# A helical minibinder for a Microbacteriaceae site-specific integrase

The target is a site-specific integrase from Microbacteriaceae, and the sequence used here may cover just one domain. Its binding site is a largely hydrophobic surface formed by helices and neighbouring loops, with charged residues at one end.

Target sequence: MRFDEEEAYVPQMNAAYWSHIGDFVRAAVVDAAPGTVYSERELYAAATPLTLWAWQTAAMPLERDVIFAVRTIERFTAVGLSHYGSKASRNTLRSRLLRISEALLDAEAPPVLRPLGGSDPSAPYTARDVVTLKSWAIAQTTAERRSNAESLLALGLGAGLAGREIVNLTIGDIRADHDGVLITVRGERARVVPVLREWERALAERVDGCQDETWAFREQHAGANRNLITDFVSRAEGKIRLQARRMHSTWIVQHLEAGTPLVPLMRAAGLQSPEALDRFLRFVREPDATYFRNALRDAVAIPR

Starting binder: SVEEVEMYIMILTFMLGLFQDDKAEVIREAGDLNSPDVQEDLQELDEIIAFLQVQIEKLKKLKAALQ

Modelled complex:
Amino acid sequence: MRFDEEEAYVPQMNAAYWSHIGDFVRAAVVDAAPGTVYSERELYAAATPLTLWAWQTAAMPLERDVIFAVRTIERFTAVGLSHYGSKASRNTLRSRLLRISEALLDAEAPPVLRPLGGSDPSAPYTARDVVTLKSWAIAQTTAERRSNAESLLALGLGAGLAGREIVNLTIGDIRADHDGVLITVRGERARVVPVLREWERALAERVDGCQDETWAFREQHAGANRNLITDFVSRAEGKIRLQARRMHSTWIVQHLEAGTPLVPLMRAAGLQSPEALDRFLRFVREPDATYFRNALRDAVAIPR
Amino acid sequence: SVEEVEMYIMILTFMLGLFQDDKAEVIREAGDLNSPDVQEDLQELDEIIAFLQVQIEKLKKLKAALQ
């Protein structure tokens, strides 16, 4: 491990500006850290440009309730950066800044422990989160939006597809029959994925009566790109935090906790090496001691 | 003004560092760099980084023209 840690991160900027805002930013980052999932380094990276802009360009005082106000953050990302940042960079920065604002200014926000080890926003959804996502999906206002929301959850949580794989999938890639649902993923990670039983019905309904060439998710889109999921979620009814990476992590962890054999899991996930699973192991709950002991004593062969 | 251009150069340079650090973290924490999930993140970050680099260079040219 390198000696330099994230908390030692110091932004590269004009020393005169840092001498004016640095203590303010540092205090805000220290106080926000327990209430967010971001590392201190990630917090500095978001809070510093906001503070610099607000203080220097908008002539705002260095006061937390002014600098980190939702209105200030919206002005910065929507107006201040309108000519300089891409939509993606402004959305990412805005999201982080709003989380910091909640941690600093919302006394009713629950405390959030800092992430263990390196920062990883791809933590799996809890069982409660999954219930919330299912409720969100059925609450969409049109049949088309409900079908897309349910298909999105089924492909992510039920088959572990990455966001790019979801948006590139066609109806012809989904085969539903009496034995369940199989997804054929094409491209550089070509593979066949049996869908988890819980999610089969949504996909069977999605493919019923549809032409093979139709996109499985958002049938009207002009071409696959990553923003199709983010755009859909941002325009959907109800607030939720749905991320393809978190759905994928949830699917992996569910299989690991279920004891799915490693080789079939790697093949279904399109993984070349068990090393790719290492980052998920910290999320796997320990089995009870009796189960653990018996599993190692028995080593029962799977049918071949 | 020159002062305003300098301030935006600093803001965008700091943002560039933010996304370069995010990219480095994605690479460092990846178990399989070839996974679609990782490649998707890298592609998005590369596009953001490239866009910021272009904007910073435009502002540097503007600063030189104003001096």
């Amino acid at each position: 491990m390198r000696f330099d840690e994230e908390e030692a991160y110091v932004p590269q900027m004009n020393a005169a500006y840092w001498s004016h805002i640095g203590d303010f930013v540092r205090a805000a980052v220290v106080d926000a850290a327990p209430g967010t999932v971001y590392s201190e380094r990630e917090l500095y990276a978001a809070a510093t440009p906001l503070t610099l802009w607000a203080w220097q360009t908008a002539a705002m005082p260095l006061e937390r309730d002014v600098i980190f106000a939702v209105r200030t953050i919206e002005r910065f990302t929507a107006v201040g950066l309108s000519h300089y940042g891409s939509k993606a960079s402004r959305n990412t920065l805005r999201s982080r800044l709003l989380r910091i604002s909640e941690a600093l200014l919302d006394a009713e926000a629950p405390p959030v422990l800092r992430p263990l080890g390196g920062s990883d926003p791809s933590a799996p959804y809890t069982a409660r989160d999954v219930v919330t996502l299912k409720s969100w999906a059925i609450a969409q206002t049109t049949a088309e939006r409900r079908s897309n929301a349910e298909s999105l959850l089924a492909l992510g949580l039920g088959a572990g597809l990455a966001g790019r794989e979801i948006v590139n999938l066609t109806i012809g890639d989904i085969r539903a029959d009496h034995d369940g649902v199989l997804i054929t993923v094409r491209g550089e990670r070509a593979r066949v994925v049996p869908v988890l039983r819980e999610w089969e019905r949504a996909l069977a309904e999605r493919v019923d009566g549809c032409q093979d060439e139709t996109w499985a998710f958002r049938e009207q889109h002009a071409g696959a790109n990553r923003n199709l999921i983010t755009d859909f979620v941002s325009r959907a009814e109800g607030k939720i935090r749905l991320q393809a990476r978190r759905m994928h992590s949830t699917w992996i962890v569910q299989h690991l906790e279920a004891g799915t054999p490693l080789v079939p899991l790697m093949r279904a996930a399109g993984l070349q090496s068990p090393e790719a699973l290492d980052r998920f192991l910290r999320f796997v709950r320990e089995p009870d001691a009796t189960y653990f002991r018996n599993a190692l004593r028995d080593a029962v062969a799977i049918p071949r | 003004s020159v002062e305003e251009v300098e301030m935006y150069i600093m803001i965008l340079t700091f943002m560039l560092g933010l996304f370069q650090d995010d990219k480095a973290e994605v690479i460092r924490e990846a178990g399989d760099l070839n996974s679609p999930d990782v490649q998707e993140d890298l592609q998005e970050l590369d596009e953001i980084i490239a866009f910021l680099q272009v904007q910073i260079e435009k502002l540097k040219k503007l600063k030189a023209a104003l001096q």

The 67-residue binder lays its first helix along the site, from target Trp53 and Gln56 to the charged group of Arg41, Glu42 and Arg96. Its second helix meets the target between Tyr84 and Ser89. All structures, and the effect of every swap, are inferred by computation rather than measured. Each candidate is built on and compared with the baseline, the best design up to that point.

## Around target Tyr17 and Leu52

Met7→Val is predicted to strengthen binding greatly. The binder's methionine lies against target Leu52, Trp53, Gln56 and Thr57. Valine keeps Leu52 and Gln56, gives up the others and meets Tyr17 as the binder shifts. A shorter hydrophobic side chain may let this end of the helix settle more comfortably. Val7 enters the baseline.

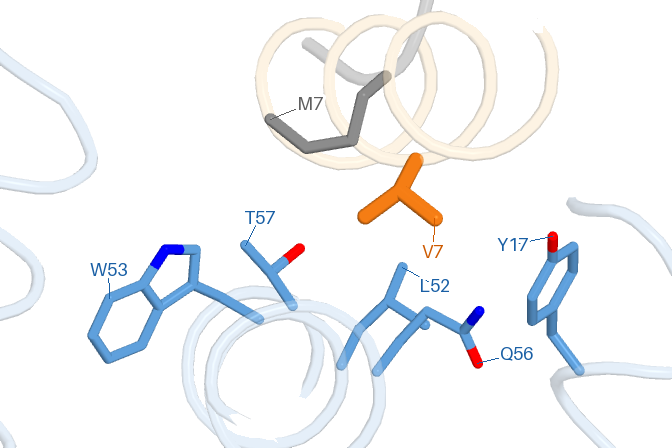
Met7→Val, with the old side chain in gray, the new one in orange, and target Tyr17, Leu52, Trp53, Gln56 and Thr57 in blue. Each close-up shows one of several predicted models, with close polar atoms joined by dashes; the text follows the consensus of the predictions, so the two can differ.

With Met10→Asn, predicted binding is sharply reduced. Binder Met10 nestles among target Met13, Tyr17 and Leu52, whereas the asparagine variant cannot be placed reliably on the target. In this baseline, a short polar amide is probably a poor substitute for that hydrophobic contact, and Met10 stays.

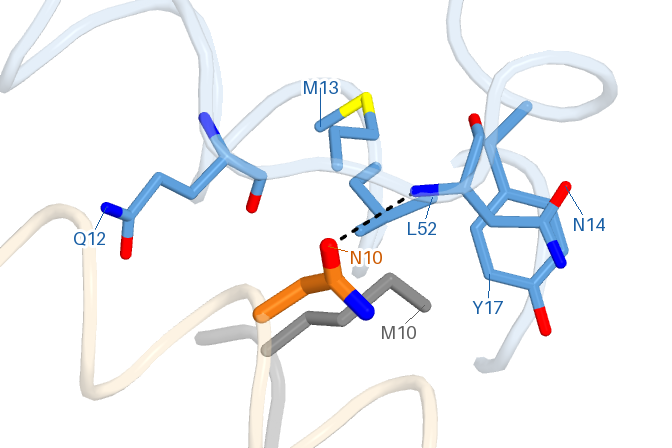
Met10→Asn beside target Met13, Asn14, Tyr17 and Leu52.

## The ends of the site, at target Arg41 and Thr57

Leu18→Tyr + Asp21→Gly is predicted to weaken binding substantially. Binder Leu18 touches target Ala45 and Arg96. In a shifted pose, tyrosine keeps both, adds Ala46 and hydrogen-bonds to Arg96. Glycine, however, loses the salt bridge from binder Asp21 to target Arg41, and it tends to destabilize helices. Either that change or the bulk of the ring could be responsible, and neither swap is kept.

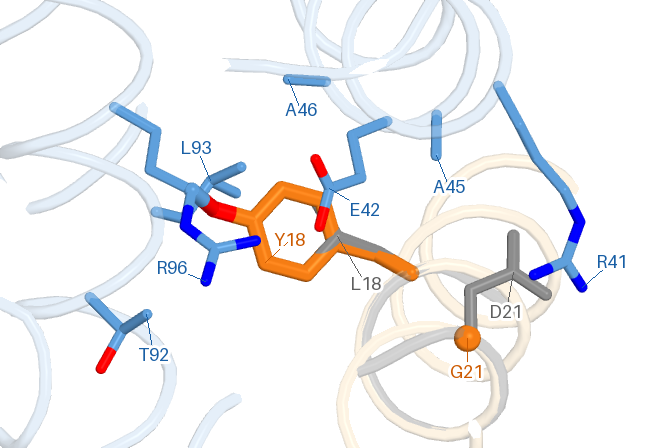
Leu18→Tyr + Asp21→Gly near target Arg41, Ala45, Ala46 and Arg96, with the old binder superimposed on the new pose.

Glu4→Gln leaves predicted binding essentially unchanged. Binder Glu4 has no consistent partner, and glutamine only grazes target Thr57, while binder Phe51 loses touch with target Ser86. The charge at this peripheral position seems to matter little, and the baseline retains Glu4.

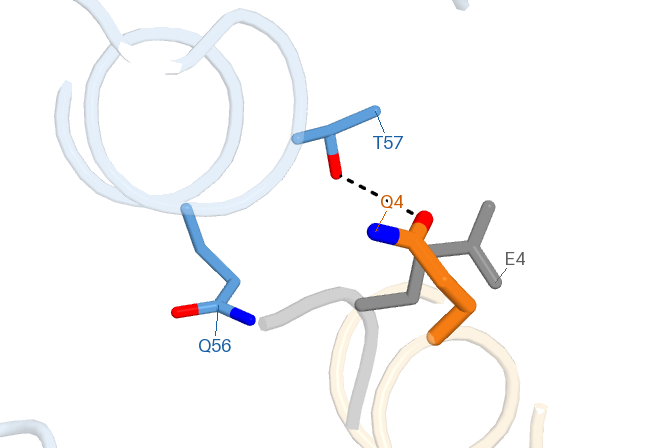
Glu4→Gln next to target Gln56 and Thr57.

## The helices bearing target Ala45 and Leu93

Predicted binding falls steeply with Leu18→Phe + Phe19→Ser. In the baseline, binder Leu18 meets target Ala45 and Arg96, and binder Phe19 covers target Ser89 and Thr92. The candidate has no dependable bound arrangement and is set aside. A rigid ring may crowd position 18, or serine may leave a gap at 19, but the effects cannot be separated.

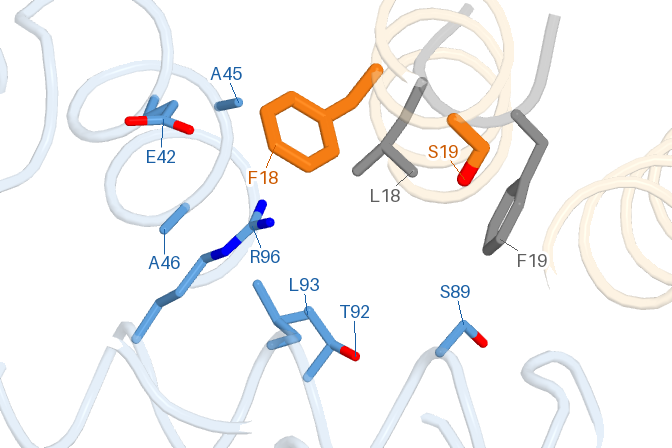
Leu18→Phe + Phe19→Ser among target Ala45, Ser89, Thr92 and Arg96.

Phe19→Tyr + Glu25→Asp is predicted to weaken binding markedly. Tyrosine stays against target Ser89 and Thr92, adding hydrogen bonds to Thr92 and to the backbone of Ala88 and Ser89. Binder Glu25 sits near the like charge of target Glu42 but forms a salt bridge with Arg226, whereas the shorter aspartate has no lasting contact. The binder also moves, and its Gln55 leaves target Tyr84. The added hydrogen bonds apparently do not offset the other changes, so the baseline stands.

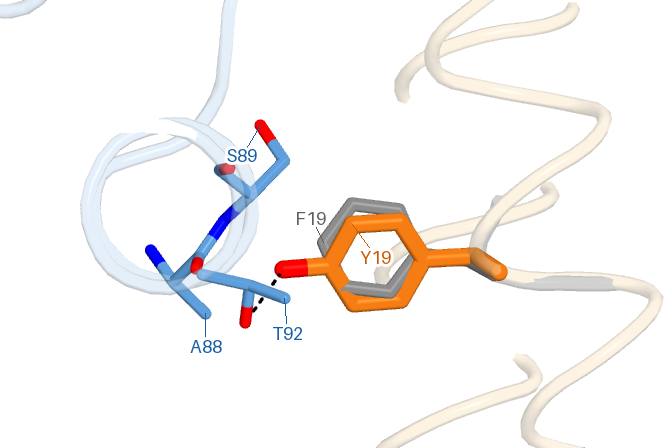
Phe19→Tyr against target Ala88, Ser89 and Thr92, with the old binder overlaid on the new pose.

For Met15→Thr, predicted binding is greatly reduced. Binder Met15 reaches target Leu81 and Leu93, and with threonine the binder's placement becomes uncertain. A short, partly polar side chain probably cannot fill the space by these leucines. Met15 is retained.

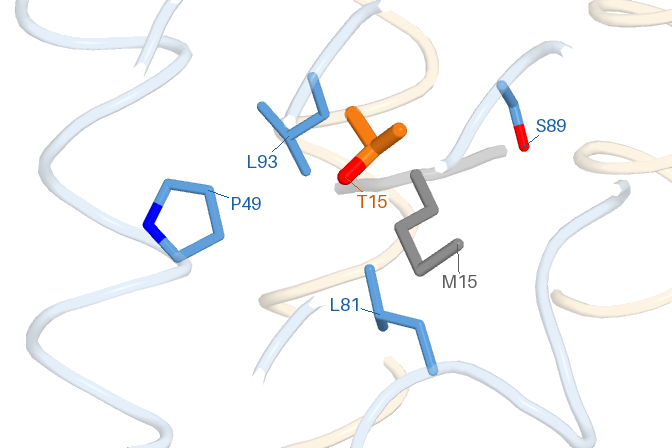
Met15→Thr with target Pro49, Leu81, Ser89 and Leu93.

Phe14→Val + Leu18→Met is predicted to strengthen binding by a wide margin. Valine keeps the phenylalanine's contacts with target Thr48 and Pro49 and trades loop residues Pro11 and Met13 for Ala45. Methionine keeps the leucine's contact with target Ala45 and exchanges Arg96 for Ala46 and Leu93.

As the pose adjusts, binder Ile11, Thr13 and Met15 gain contacts with target Leu52, Gln12 and Pro49, respectively. Removing a bulky ring while adding a flexible chain may seat the whole helix better, though neither swap can be credited alone. Both join Val7 in the baseline.

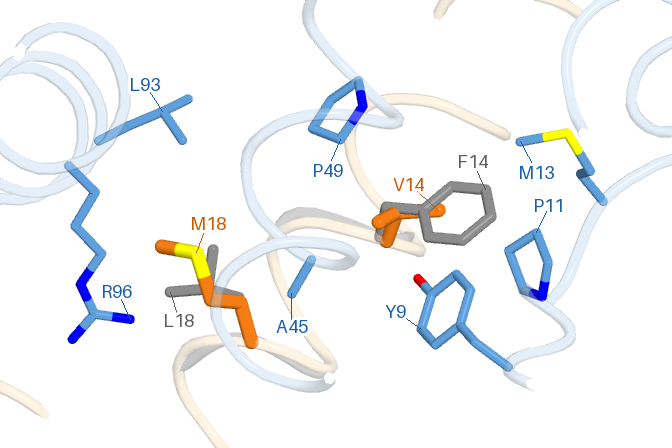
Phe14→Val + Leu18→Met near target Pro11, Met13, Ala45, Pro49, Leu93 and Arg96, with the old binder aligned to the new pose.

## Target Trp53 and the surrounding surface

With Tyr8→His + Glu29→Trp, predicted binding is reduced. Binder Tyr8 rests on target Gly80 and Tyr84 and hydrogen-bonds to Trp53 and the Gly80 backbone. Histidine retains only Tyr84. At binder position 29, previously without a stable partner, tryptophan merely brushes target His221. The pose shifts, bringing binder Met18 to target Arg96 and breaking the salt bridge from binder Asp41 to target Arg245. The lost tyrosine hydrogen bonds are a plausible cause, though not an isolated one, and the pair is dropped.

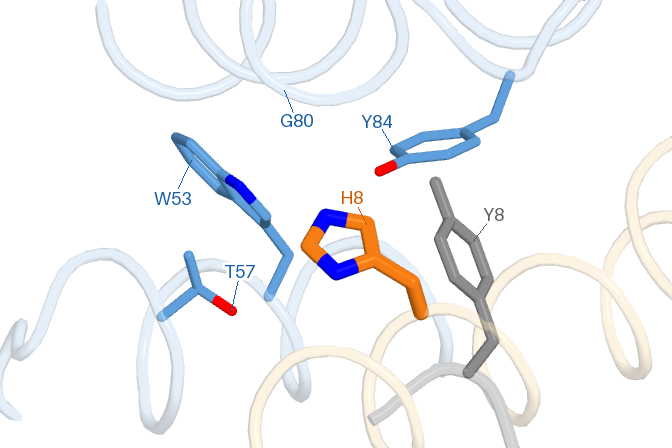
Tyr8→His beside target Trp53, Thr57, Gly80 and Tyr84.

Ile11→Tyr + Asp32→Leu is predicted to weaken binding severely. Binder Ile11 fits among target Leu52, Trp53 and Phe76, while Asp32 lies in a binder loop with no regular target contact. No reliable complex emerges for the candidate. Crowding by tyrosine is a likely explanation, although the loop swap may contribute. Neither is carried forward.

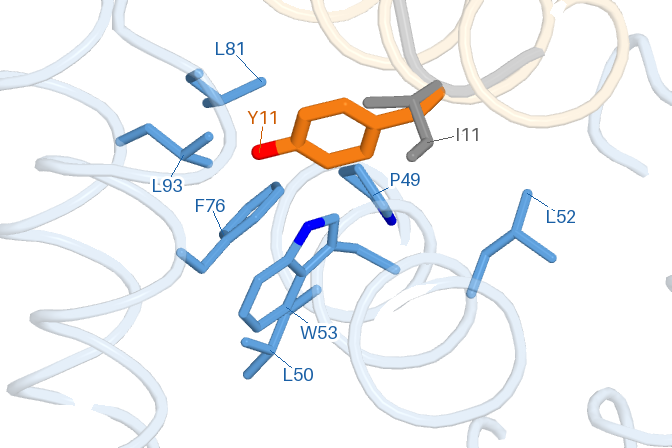
Ile11→Tyr among target Pro49, Leu52, Trp53 and Phe76, with the variant superimposed on the baseline pose.

Met10→Leu + Met15→His brings a large reduction in predicted binding. Leucine preserves the contacts with target Met13, Tyr17 and Leu52 but loses Asn14. Histidine keeps target Leu93 and hydrogen-bonds to Ser89, giving up Pro49 and Leu81. In the altered pose, binder Met18 trades target Ala46 for Thr92 and Arg96. Like the threonine result, this fits a need for hydrophobic reach at position 15, though leucine's share is unknown. Both methionines stay.

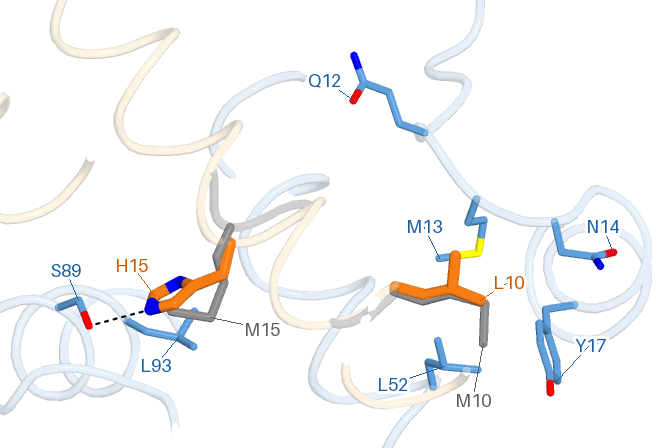
Met10→Leu + Met15→His near target Met13, Tyr17, Leu52, Ser89 and Leu93, with the old binder overlaid on the new pose.

When Glu4→Gln is made on the present baseline, predicted binding is about the same. Where glutamate has no settled contact, glutamine now hydrogen-bonds to target Thr57. Elsewhere, binder Asn34 and Gln39 pick up target Arg189 and Arg164, respectively. These added contacts do not explain the flat result, and Glu4 remains.

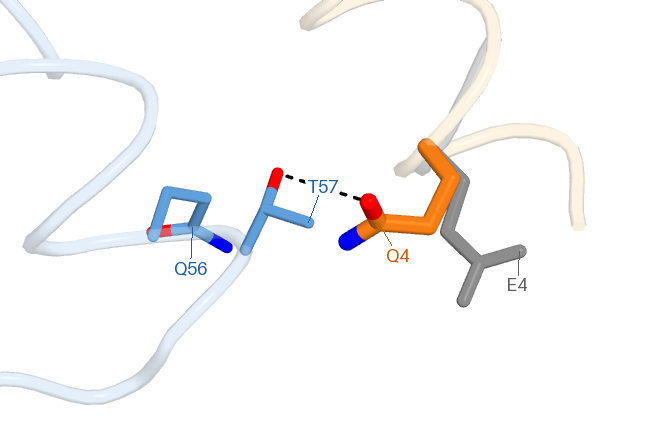
Glu4→Gln by target Gln56 and Thr57, with the old binder aligned to the new pose.

Glu6→Phe + Ile11→Trp is predicted to weaken binding greatly. Binder Glu6 only skims target Asn14 and Tyr17, while binder Ile11 occupies the patch formed by target Leu52, Trp53 and Phe76. The candidate cannot be positioned with confidence and is not kept. Together with the tyrosine variant, it suggests limited room at position 11, although each ring comes with another swap.

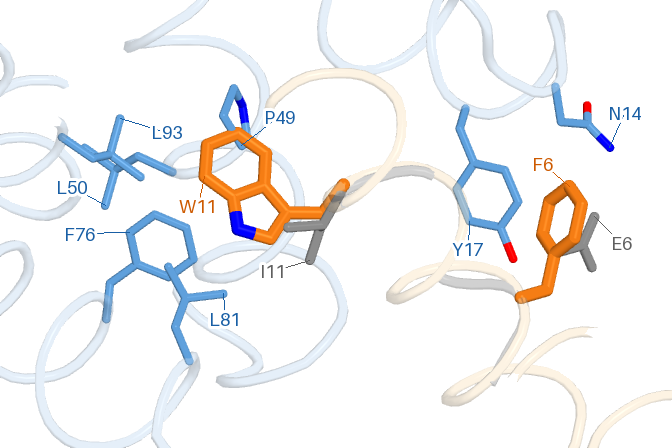
Glu6→Phe + Ile11→Trp near target Asn14, Tyr17, Pro49 and Phe76, with the variant placed on the baseline pose.

## The rim at target Asn14, Glu42 and Gln56

With Met10→Asn + Glu25→Lys, predicted binding is improved. Asparagine loses the methionine's contact with target Leu52 but stays against Met13 and Tyr17 and hydrogen-bonds to the Asn14 backbone. Lysine replaces a like-charge approach to target Glu42 with a salt bridge. As the binder shifts, its Met18 gains target Arg96, its Val14 loses target Ala45, and its Asp41 loses the salt bridge to target Arg245.

Since Met10→Asn alone fares much worse on an earlier baseline, the charge reversal is an appealing explanation. However, binder positions 14 and 18 now differ too and may let asparagine fit differently, so the gain belongs to the pair. Both swaps enter the baseline.

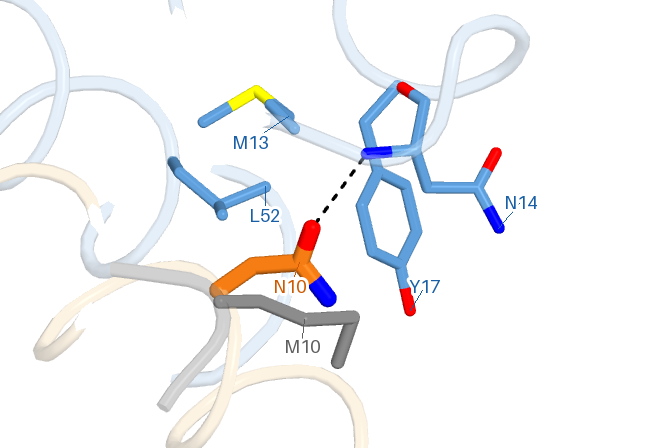
Met10→Asn with target Met13, Asn14, Tyr17 and Leu52.

Val7→Met leaves predicted binding roughly unchanged. Methionine keeps target Leu52 and Gln56 and exchanges Tyr17 for Trp53 and Thr57. Binder Ile11 gains target Pro49 and binder Val14 regains target Ala45, but binder Tyr8 loses its hydrogen bond to target Trp53 and binder Gln55 leaves target Tyr84. These changes may cancel out, and valine's earlier advantage appears to depend on the surrounding sequence. Val7 stays.

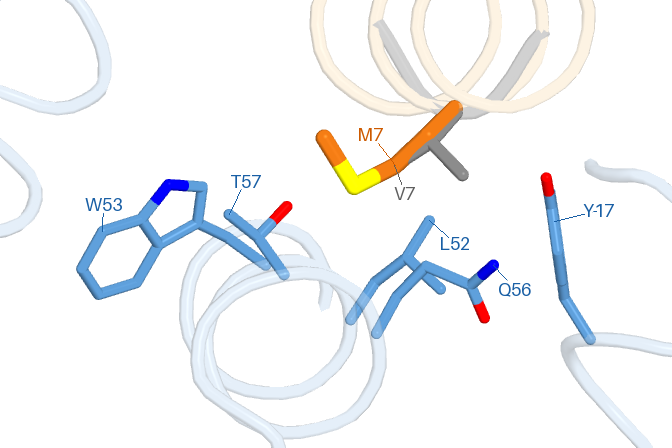
Val7→Met among target Tyr17, Leu52, Trp53, Gln56 and Thr57, with the old binder superimposed on the new pose.

## The interface as a whole

The best design carries Met7→Val + Met10→Asn + Phe14→Val + Leu18→Met + Glu25→Lys. Its interface is modelled with confidence, and its predicted binding is much stronger than that of the starting binder.

Final binder: SVEEVEVYINILTVMLGMFQDDKAKVIREAGDLNSPDVQEDLQELDEIIAFLQVQIEKLKKLKAALQ

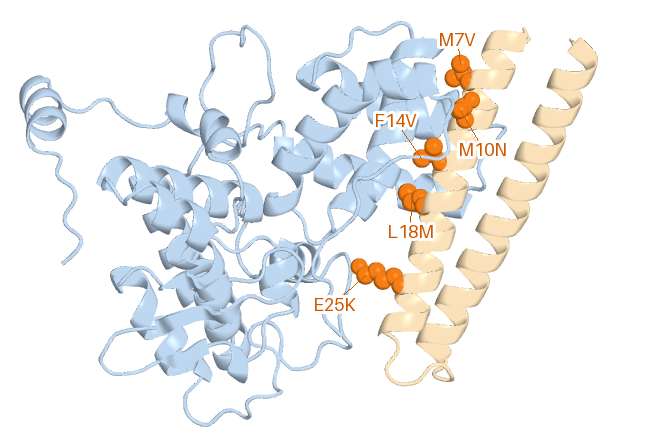
The whole final complex, with the target in pale blue, the binder in pale orange and the side chains that differ from the start as orange spheres.

The predictions favor a helix that presents compact or flexible hydrophobic side chains to the middle of the site. Binder Ile11 sits against target Leu52, Trp53 and Phe76, and binder Met15 extends to target Pro49, Leu81 and Leu93. Binder Val14 and Met18 are favored as a pair along the target helix bearing Ala45 and Pro49. Position 7 accepts valine or methionine in the final sequence, while asparagine at 10 is supported only alongside the other retained swaps.

Aromatic residues flank this core. Binder Tyr8 hydrogen-bonds to target Trp53 and Gly80, and binder Phe19 covers target Ser89 and Thr92. At the charged end, the favored design pairs binder Asp21, Asp22 and Lys25 with target Arg41, Arg96 and Glu42, respectively. The second helix adds contacts from Glu44, Ile48, Phe51, Gln55 and Leu59, whose preferences are untested.

The predictions argue against short or polar residues at binder position 15. More tentatively, because the evidence comes from paired swaps, they disfavor aromatic rings at 11 and 18 and the loss of Tyr8, Phe19 or Asp21. They give no reason to pursue extra hydrogen bonds at the expense of the hydrophobic core's fit.